Antibody substitutions against a bacterial nucleotidyltransferase domain

A phenylalanine on a helix stood at the centre of this site, with hydrophobic neighbours, a run of acidic residues along the helix and a short polar loop just before it. The target was a bacterial polymerase beta nucleotidyltransferase domain-containing protein, and the binder was an antibody Fv. All structures and binding outcomes here came from computation, and none was measured.

Target sequence: MKNLEVENIKQKIVPILKQHDVFKASIFGSFVRCEQKVDSDLDLLVEFNGDKSLFDLIDLKFDLEDTLGRSTDVLTFESLHPAIREIVLKERVIIF

Starting design: VH: QVQLQESGPGLVKPSETLSLTCTVSGSTISDYPWHWVRQPPGKGLEGLGVINRKGRAYYNSALMSRVTISKDNSKSQVSLKMSSLTAADTAVYYCARVDKKTGFSVWGQGTTVTVSS VL: DIQMTQSPSSLSASLGDRVTISCSASQGISKFLNWYQQKPDGTVKLLIYYASSLESGVPSRFSGSGSGTDYTLTISSLQPEDIATYYCQQYLMFPATFGGGTKLEIK

A model of the two together, with the target as the first chain:
């Protein structure tokens, strides 16, 4: 099934992700399973060019939330918890 | 050279609101994120929250209902407010400048806050 | 939250000794780890950032190493002014969390 909300979100966030030096990005969680509710968080998995800290993640999170009007969780591939790693990598929708 | 000076009331009563100010010299406030950290007597350091360059603040979840961090670029000040004080909030409070590459690179001297009847 | 475990909690050493302090994270933190020195008067100073990079103005006897979950601060030759409590801190993910500290004394 094609998730039109996910495609709309992708178009809005790509410029923001590029501005923050993200070189790989994926959506996962309820949005890719088509289980999202009005107030569901958007879950993103990102990888940055260069060394980026939690402060860069916080800035990205806030810019995404300001654009989408929706709470957004941003995780890196390296910080992905082992318990959910296989599930996230299997279900994700690659943005770029 | 960058210098940070915390100031506040020293002694406050339970249930009141703490107001602390970090006055910054030698640095532009608008170009950096700023962090507040505290240390209760005999205990370790605890981060309270960070305010980014655009004025958005992100708080420690354990305290987020009681803490507000703000800044005033024209006065070169970063502020902390904490409501509903209890004795557990007695601590030395520090402000720190955040450098995205190095973390908390410059710290203030700290100001002691005692919450007592 | 990422838990940071420091060891030892306190340490006594002689002047000139090599001192090693360990810090372990509950998950990989990709070298986003800092070391801080807190002097007895409460003054806090950044020593090492990104696991191994020496902050400007910090003596070269301080060094950091590690990766993944395990990190180490080393003082190659202990000096009198090194009496302090040392804290590690991860800054990969919010909240930025500190280790419990290592109080270093000179015997």
């Amino acid at each position: 099934m094609k998730n039109l909300e996910v495609e709309n979100i992708k178009q809005k966030i790509v410029p923001i992700l590029k501005q923050h030096d993200v070189f790989k990005a994926s959506i996962f969680g309820s949005f890719v399973r088509c289980e999202q509710k009005v107030d569901s968080d958007l879950d993103l998995l990102v990888e940055f060019n260069g060394d980026k800290s939690l402060f860069d993640l916080i800035d990205l999170k806030f810019d995404l939330e300001d654009t989408l009007g929706r709470s957004t969780d941003v995780l890196t591939f390296e910080s992905l918890h082992p318990a959910i790693r296989e599930i996230v990598l299997k279900e994700r929708v690659i943005i770029f | 050279q960058v210098q940070l000076q915390e100031s506040g009331p020293g002694l406050v009563k339970p249930s009141e609101t703490l107001s602390l100010t970090c006055t910054v010299s030698g640095s532009t406030i608008s170009d950096y994120p700023w962090h507040w950290v505290r240390q209760p007597p005999g205990k370790g350091l605890e981060g309270l929250g960070v305010i980014n360059r655009k004025g958005r603040a992100y708080y420690n979840s354990a305290l987020m209902s009681r803490v507000t961090i703000s800044k005033d670029n024209s006065k070169s000040q970063v502020s902390l407010k904490m409501s509903s004080l209890t004795a557990a909030d007695t601590a030395v409070y520090y402000c720190a400048r955040v450098d995205k590459k190095t973390g908390f690179s410059v710290w203030g001297q700290g100001t002691t806050v005692t919450v007592s009847s | 939250d990422i838990q940071m475990t420091q060891s030892p909690s306190s340490l006594s050493a002689s002047l000139g000794d090599r001192v090693t302090i360990s810090c372990s994270a509950s998950q990989g933190i990709s070298k986003f780890l800092n070391w801080y020195q807190q002097k007895p008067d409460g003054t806090v100073k950044l020593l090492i950032y990104y696991a191994s990079s020496l902050e400007s103005g910090v003596p070269s006897r301080f060094s950091g190493s590690g990766s993944g979950t395990d990190y180490t601060l080393t003082i190659s030759s202990l000096q009198p002014e090194d009496i302090a409590t040392y804290y590690c801190q991860q800054y990969l993910m919010f909240p930025a969390t500190f280790g419990g500290g290592t109080k270093l004394e000179i015997k």

Binder residues are marked HC (heavy chain) or LC (light chain) and numbered sequentially along each chain; unmarked residues are the target's. Initially, HC V50, HC V98, HC F104 and LC Y91 surrounded the phenylalanine, F55. HC K54, HC R56 and HC K100 paired with the helix's acids, and LC F32 lay against the D51–S53 loop. Each step modified the reference, meaning the best design so far.

The first step changed L to K at LC position 92 and M to L at LC 93, and the modelled interface improved. The old leucine had only grazed S53 and L54, whereas LC K92 hydrogen-bonded to the backbones of K52 and L54. These bonds plausibly outweighed the packing on S79 lost at LC 93. Both substitutions entered the reference.

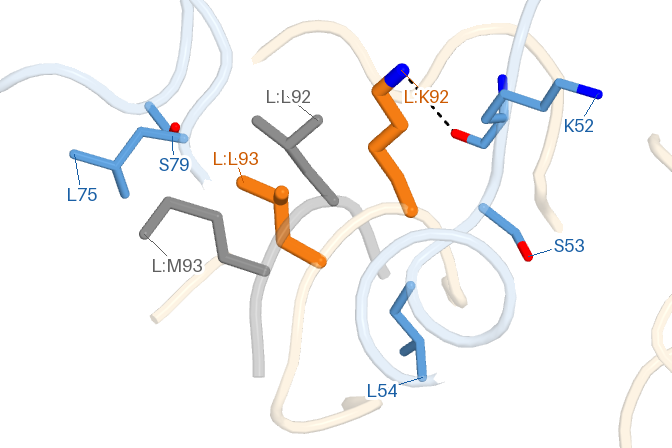
LC L to K at 92 and M to L at 93 near K52, L54 and S79, with old side chains gray, new ones orange and target residues blue. These views use one predicted model apiece and draw its polar contacts as dashes; the text counts only contacts that most of the models share.

With N to L at HC 52 and L to I at LC 93, the design ranked far worse. No reliable pose emerged. HC N52 had rested on F62 and, in the starting design, hydrogen-bonded to D59, so leucine may have been too nonpolar there.

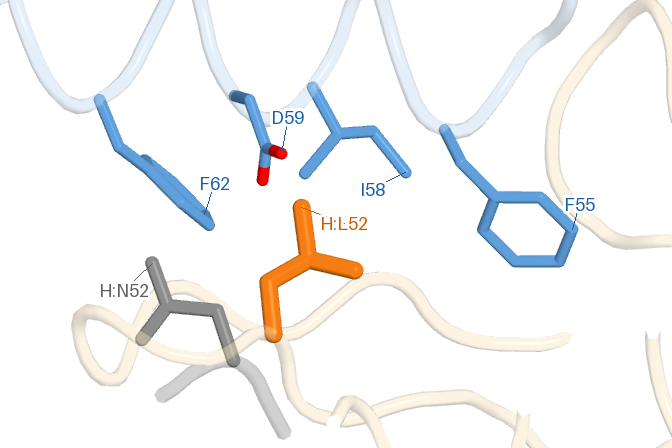
HC N to L at 52, overlaid on the reference pose, near D59 and F62.

Next came N to Y at HC 52 and F to R at LC 32, and predicted affinity was far lower. The complex again could not be placed with confidence. Tyrosine may have crowded the helix, while arginine removed the ring lying against D51, K52 and S53.

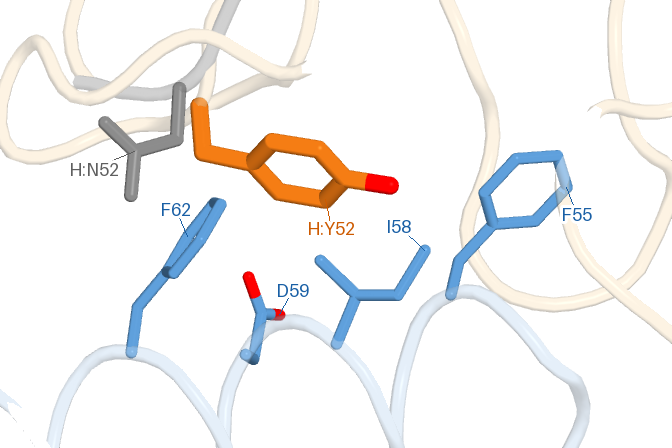
HC N to Y at 52 beside F55, I58, D59 and F62.

Combining N to S at HC 52, F to E at LC 32 and K to L at LC 92 made the modelled interface deteriorate sharply. Without a dependable pose the cause stayed uncertain, but glutamate near D51 risked repulsion, and LC 92 reverted to a residue that had bonded with neither K52 nor L54.

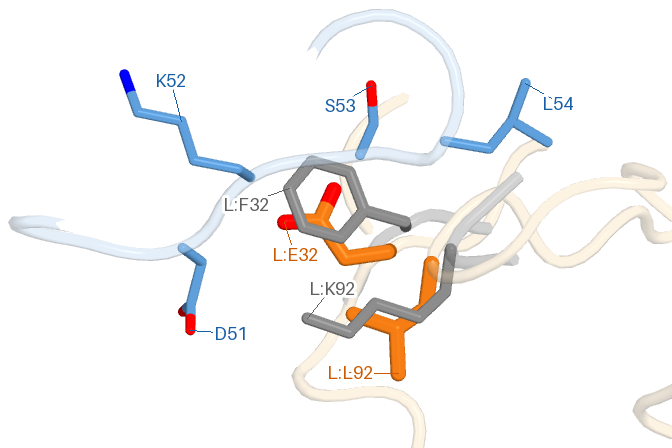
LC K to L at 92 and F to E at 32, overlaid on the reference pose, beside D51–L54.

A step with F to Y at LC 32 and Y to F at LC 91 ranked worse. LC Y32 no longer packed on D51, and LC F91 kept its backbone bond to L54 but left F55. Even an exchange of hydroxyl groups apparently disturbed the fit, despite new salt bridges elsewhere.

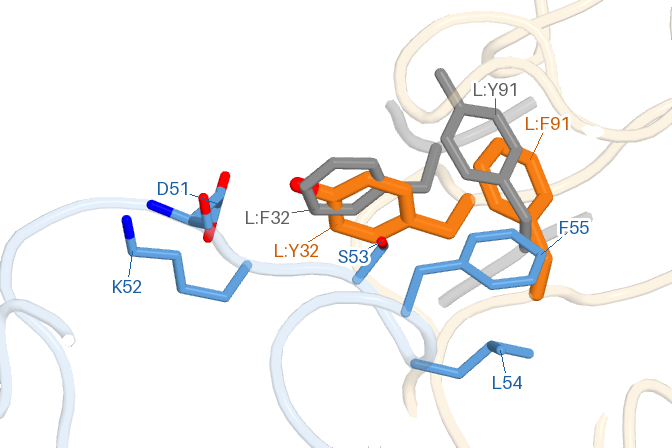
LC F to Y at 32 and Y to F at 91 beside D51–F55.

After Y to S at HC 58, K to N at LC 92 and L to M at LC 93, predicted affinity was about the same. Serine gave up the tyrosine's packing on I58 and K61, and asparagine lost the bond to K52. Restored contacts, including LC M93 on S79 and HC N52 with D59, may have compensated. The reference stayed.

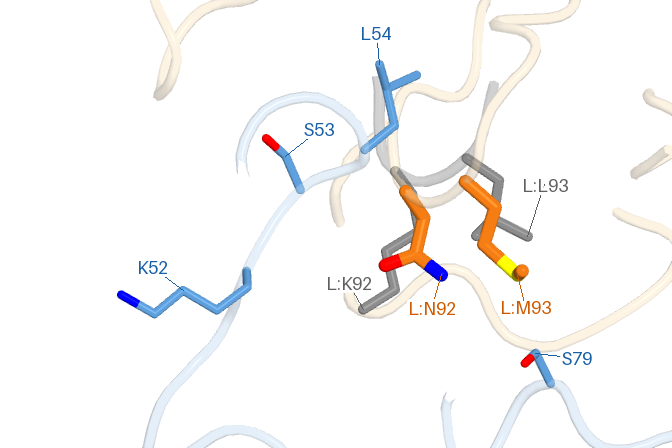
LC K to N at 92 and L to M at 93 near K52, L54 and S79.

The design with V to M at HC 98, K to T at HC 100 and Y to S at LC 91 ranked far worse. It had no trustworthy pose. HC V98 and LC Y91 had both touched F55, and threonine could not replace the salt bridge from HC K100 to D59.

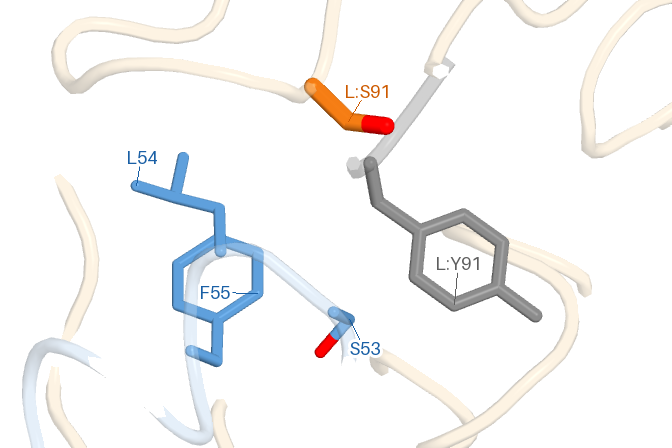
LC Y to S at 91 beside S53, L54 and F55.

Substituting R to N at HC 56, V to D at HC 98 and G to V at HC 103 left predicted affinity far lower. The pose was unresolved. Losing the arginine's salt bridges to E65 and D66 could have been costly, as could burying an aspartate against F55.

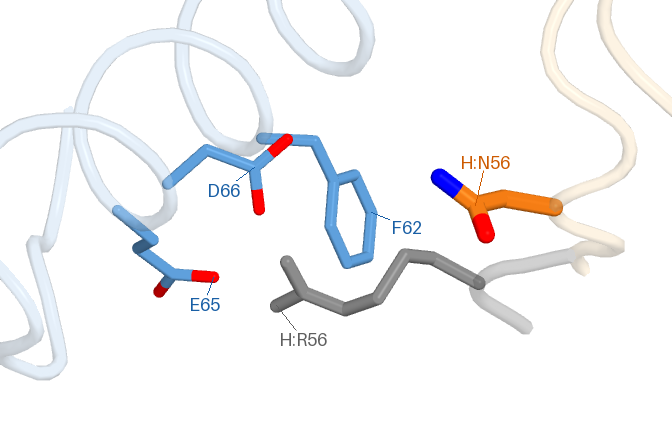
HC R to N at 56 beside F62, E65 and D66.

Pairing V to I at HC 98 with Y to S at LC 91 left the ranking essentially unchanged, and the reference stood. Isoleucine still packed on F55. Serine lost S53 and F55 but kept the backbone bond to L54, which needs no particular side chain. This suggested that the earlier collapse involving LC S91 owed more to its HC partners.

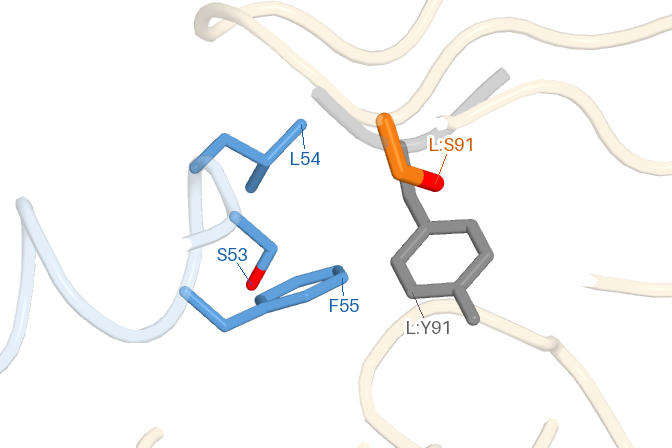
LC Y to S at 91 with S53, L54 and F55.

With R to L at HC 56, Y to W at LC 91 and F to I at LC 94, the modelled interface deteriorated. Leucine packed on K61 and F62 but could not pair with E65 or D66, probably the main loss. LC W91 still touched F55, and LC I94 contacted both L54 and I58.

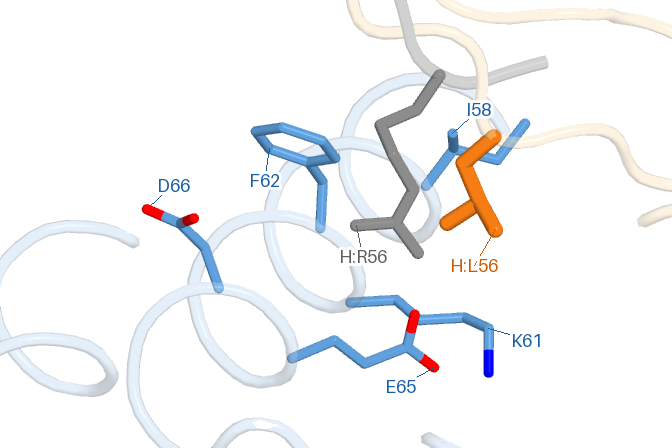
HC R to L at 56 beside I58, K61, F62, E65 and D66.

The step making P to S at HC 33 and Y to E at HC 58 ranked better. Neither residue at HC 33 held a steady contact, and glutamate only brushed I58, K61 and F62, where tyrosine had packed. An acid near K61 may have helped, as may a new bridge from HC K100 to D56, but the contacts gave no clear explanation. Both substitutions were carried forward.

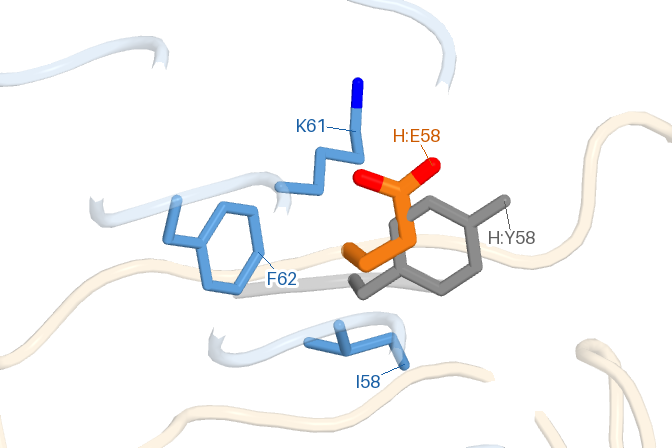
HC Y to E at 58 beside I58, K61 and F62.

Predicted affinity was far lower after R to S at HC 56 and F to L at LC 32. Serine lost the bridge to D66, leucine touched only S53 of the loop, and LC K92 let go of K52. Both ends of the site seemed to loosen together.

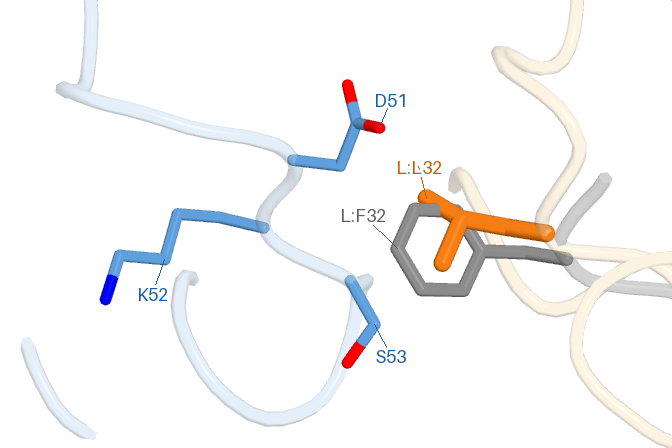
LC F to L at 32 beside D51, K52 and S53.

For N to S at HC 52, F to R at HC 104 and K to T at LC 92, the modelled interface held about level. The bonds to D59 and K52 from HC 52 and LC 92 disappeared, as did HC 104's packing on F55, while threonine kept the L54 backbone bond. The contacts did not explain this tolerance, and the reference was retained.

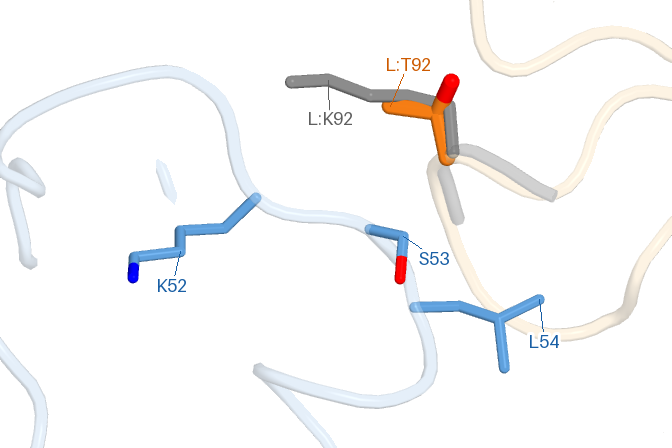
LC K to T at 92 beside K52, S53 and L54.

Changing G to N at HC 103, Y to F at LC 91 and L to Q at LC 93 produced a design that ranked far worse. Asparagine packed on F55, LC F91 again left it, and glutamine stayed on S79. HC K100 lost its bridges to D56 and D59, perhaps because replacing glycine reshaped its loop.

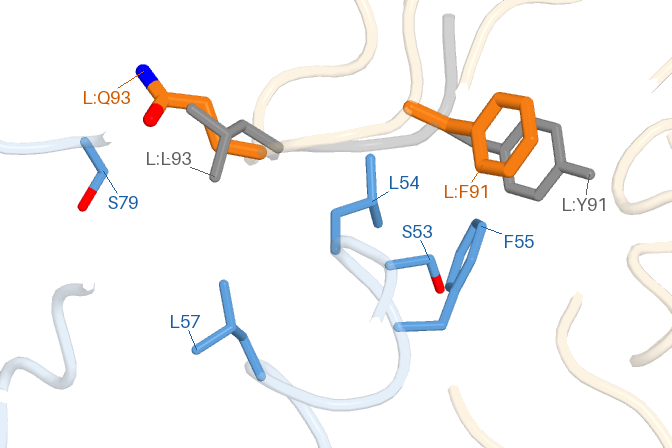
LC Y to F at 91 and L to Q at 93 near S53, L54, F55 and S79.

With K to W at HC 100 and F to L at LC 32, the modelled interface deteriorated greatly. Tryptophan found no lasting contact where lysine had touched F55 and paired with D56 and D59. Leucine again lost D51 and K52, so either substitution could have been responsible.

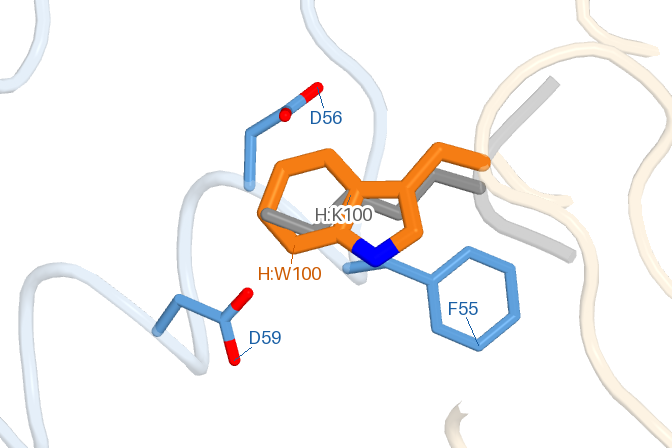
HC K to W at 100 beside F55, D56 and D59.

After R to M at HC 53, T to R at HC 102 and F to L at HC 104, predicted affinity was higher. HC 53 and HC 102 had no steady contact before or after, and leucine only skimmed F55. The benefit may have been indirect: HC H35 now packed on F55, HC E58 bridged to K61 and LC Y50 bonded to D51. This became the reference.

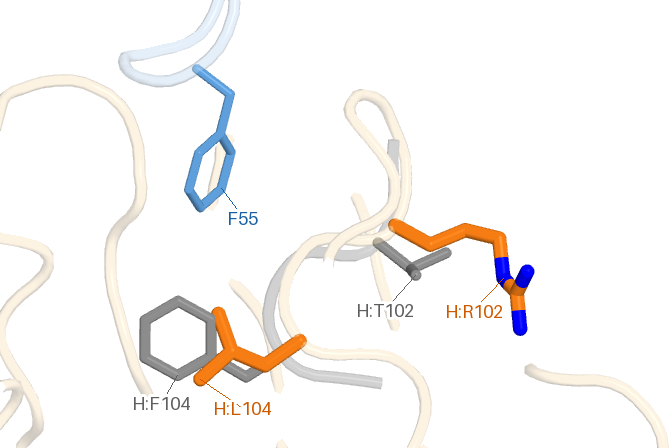
HC F to L at 104 and T to R at 102 with F55.

A design carrying F to Q at LC 32, Y to N at LC 91 and F to K at LC 94 ranked worse. Glutamine lost D51 and K52, while asparagine kept F55 and the L54 backbone bond. Lysine gave up packing on L54 and brought a positive charge close to K61, a likely penalty.

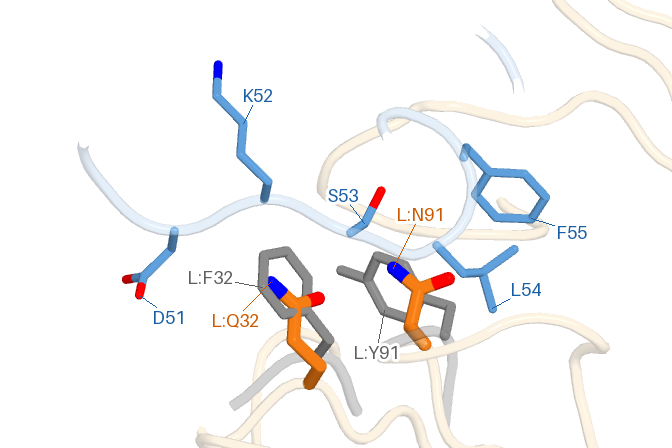
LC Y to N at 91 and F to Q at 32 beside D51–F55.

The best design overall kept LC K92 and L93 together with HC S33, M53, E58, R102 and L104. It ranked far better than the start, with a moderately confident predicted interface.

Final design: VH: QVQLQESGPGLVKPSETLSLTCTVSGSTISDYSWHWVRQPPGKGLEGLGVINMKGRAEYNSALMSRVTISKDNSKSQVSLKMSSLTAADTAVYYCARVDKKRGLSVWGQGTTVTVSS VL: DIQMTQSPSSLSASLGDRVTISCSASQGISKFLNWYQQKPDGTVKLLIYYASSLESGVPSRFSGSGSGTDYTLTISSLQPEDIATYYCQQYKLFPATFGGGTKLEIK

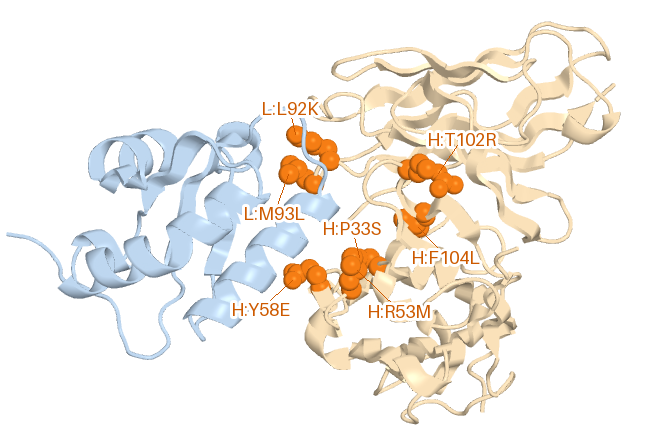
The whole final complex, with the target pale blue, the binder pale orange and side chains differing from the start as orange spheres.

No substitution was tested alone, so the preferences are inferred. The predictions favored enclosing F55 with HC H35, HC V50, LC Y91 and a branched hydrophobic residue at HC 98, while LC F94 covered L54 and I58. They favored matched charges along the helix: HC K100 for D56 and D59, HC K54 for D63, HC R56 for E65 and D66, and HC E58 for K61. At the loop, they favored phenylalanine at LC 32 and backbone bonds to L54 from LC 91 and LC 92, with lysine at the latter also bonding to K52.

Every design that replaced LC F32, HC R56, HC K100 or HC G103 ranked worse. The predictions also argued against anything but a small polar residue at HC 52, an acid at HC 98 beside F55, and a positive charge at LC 94 near K61.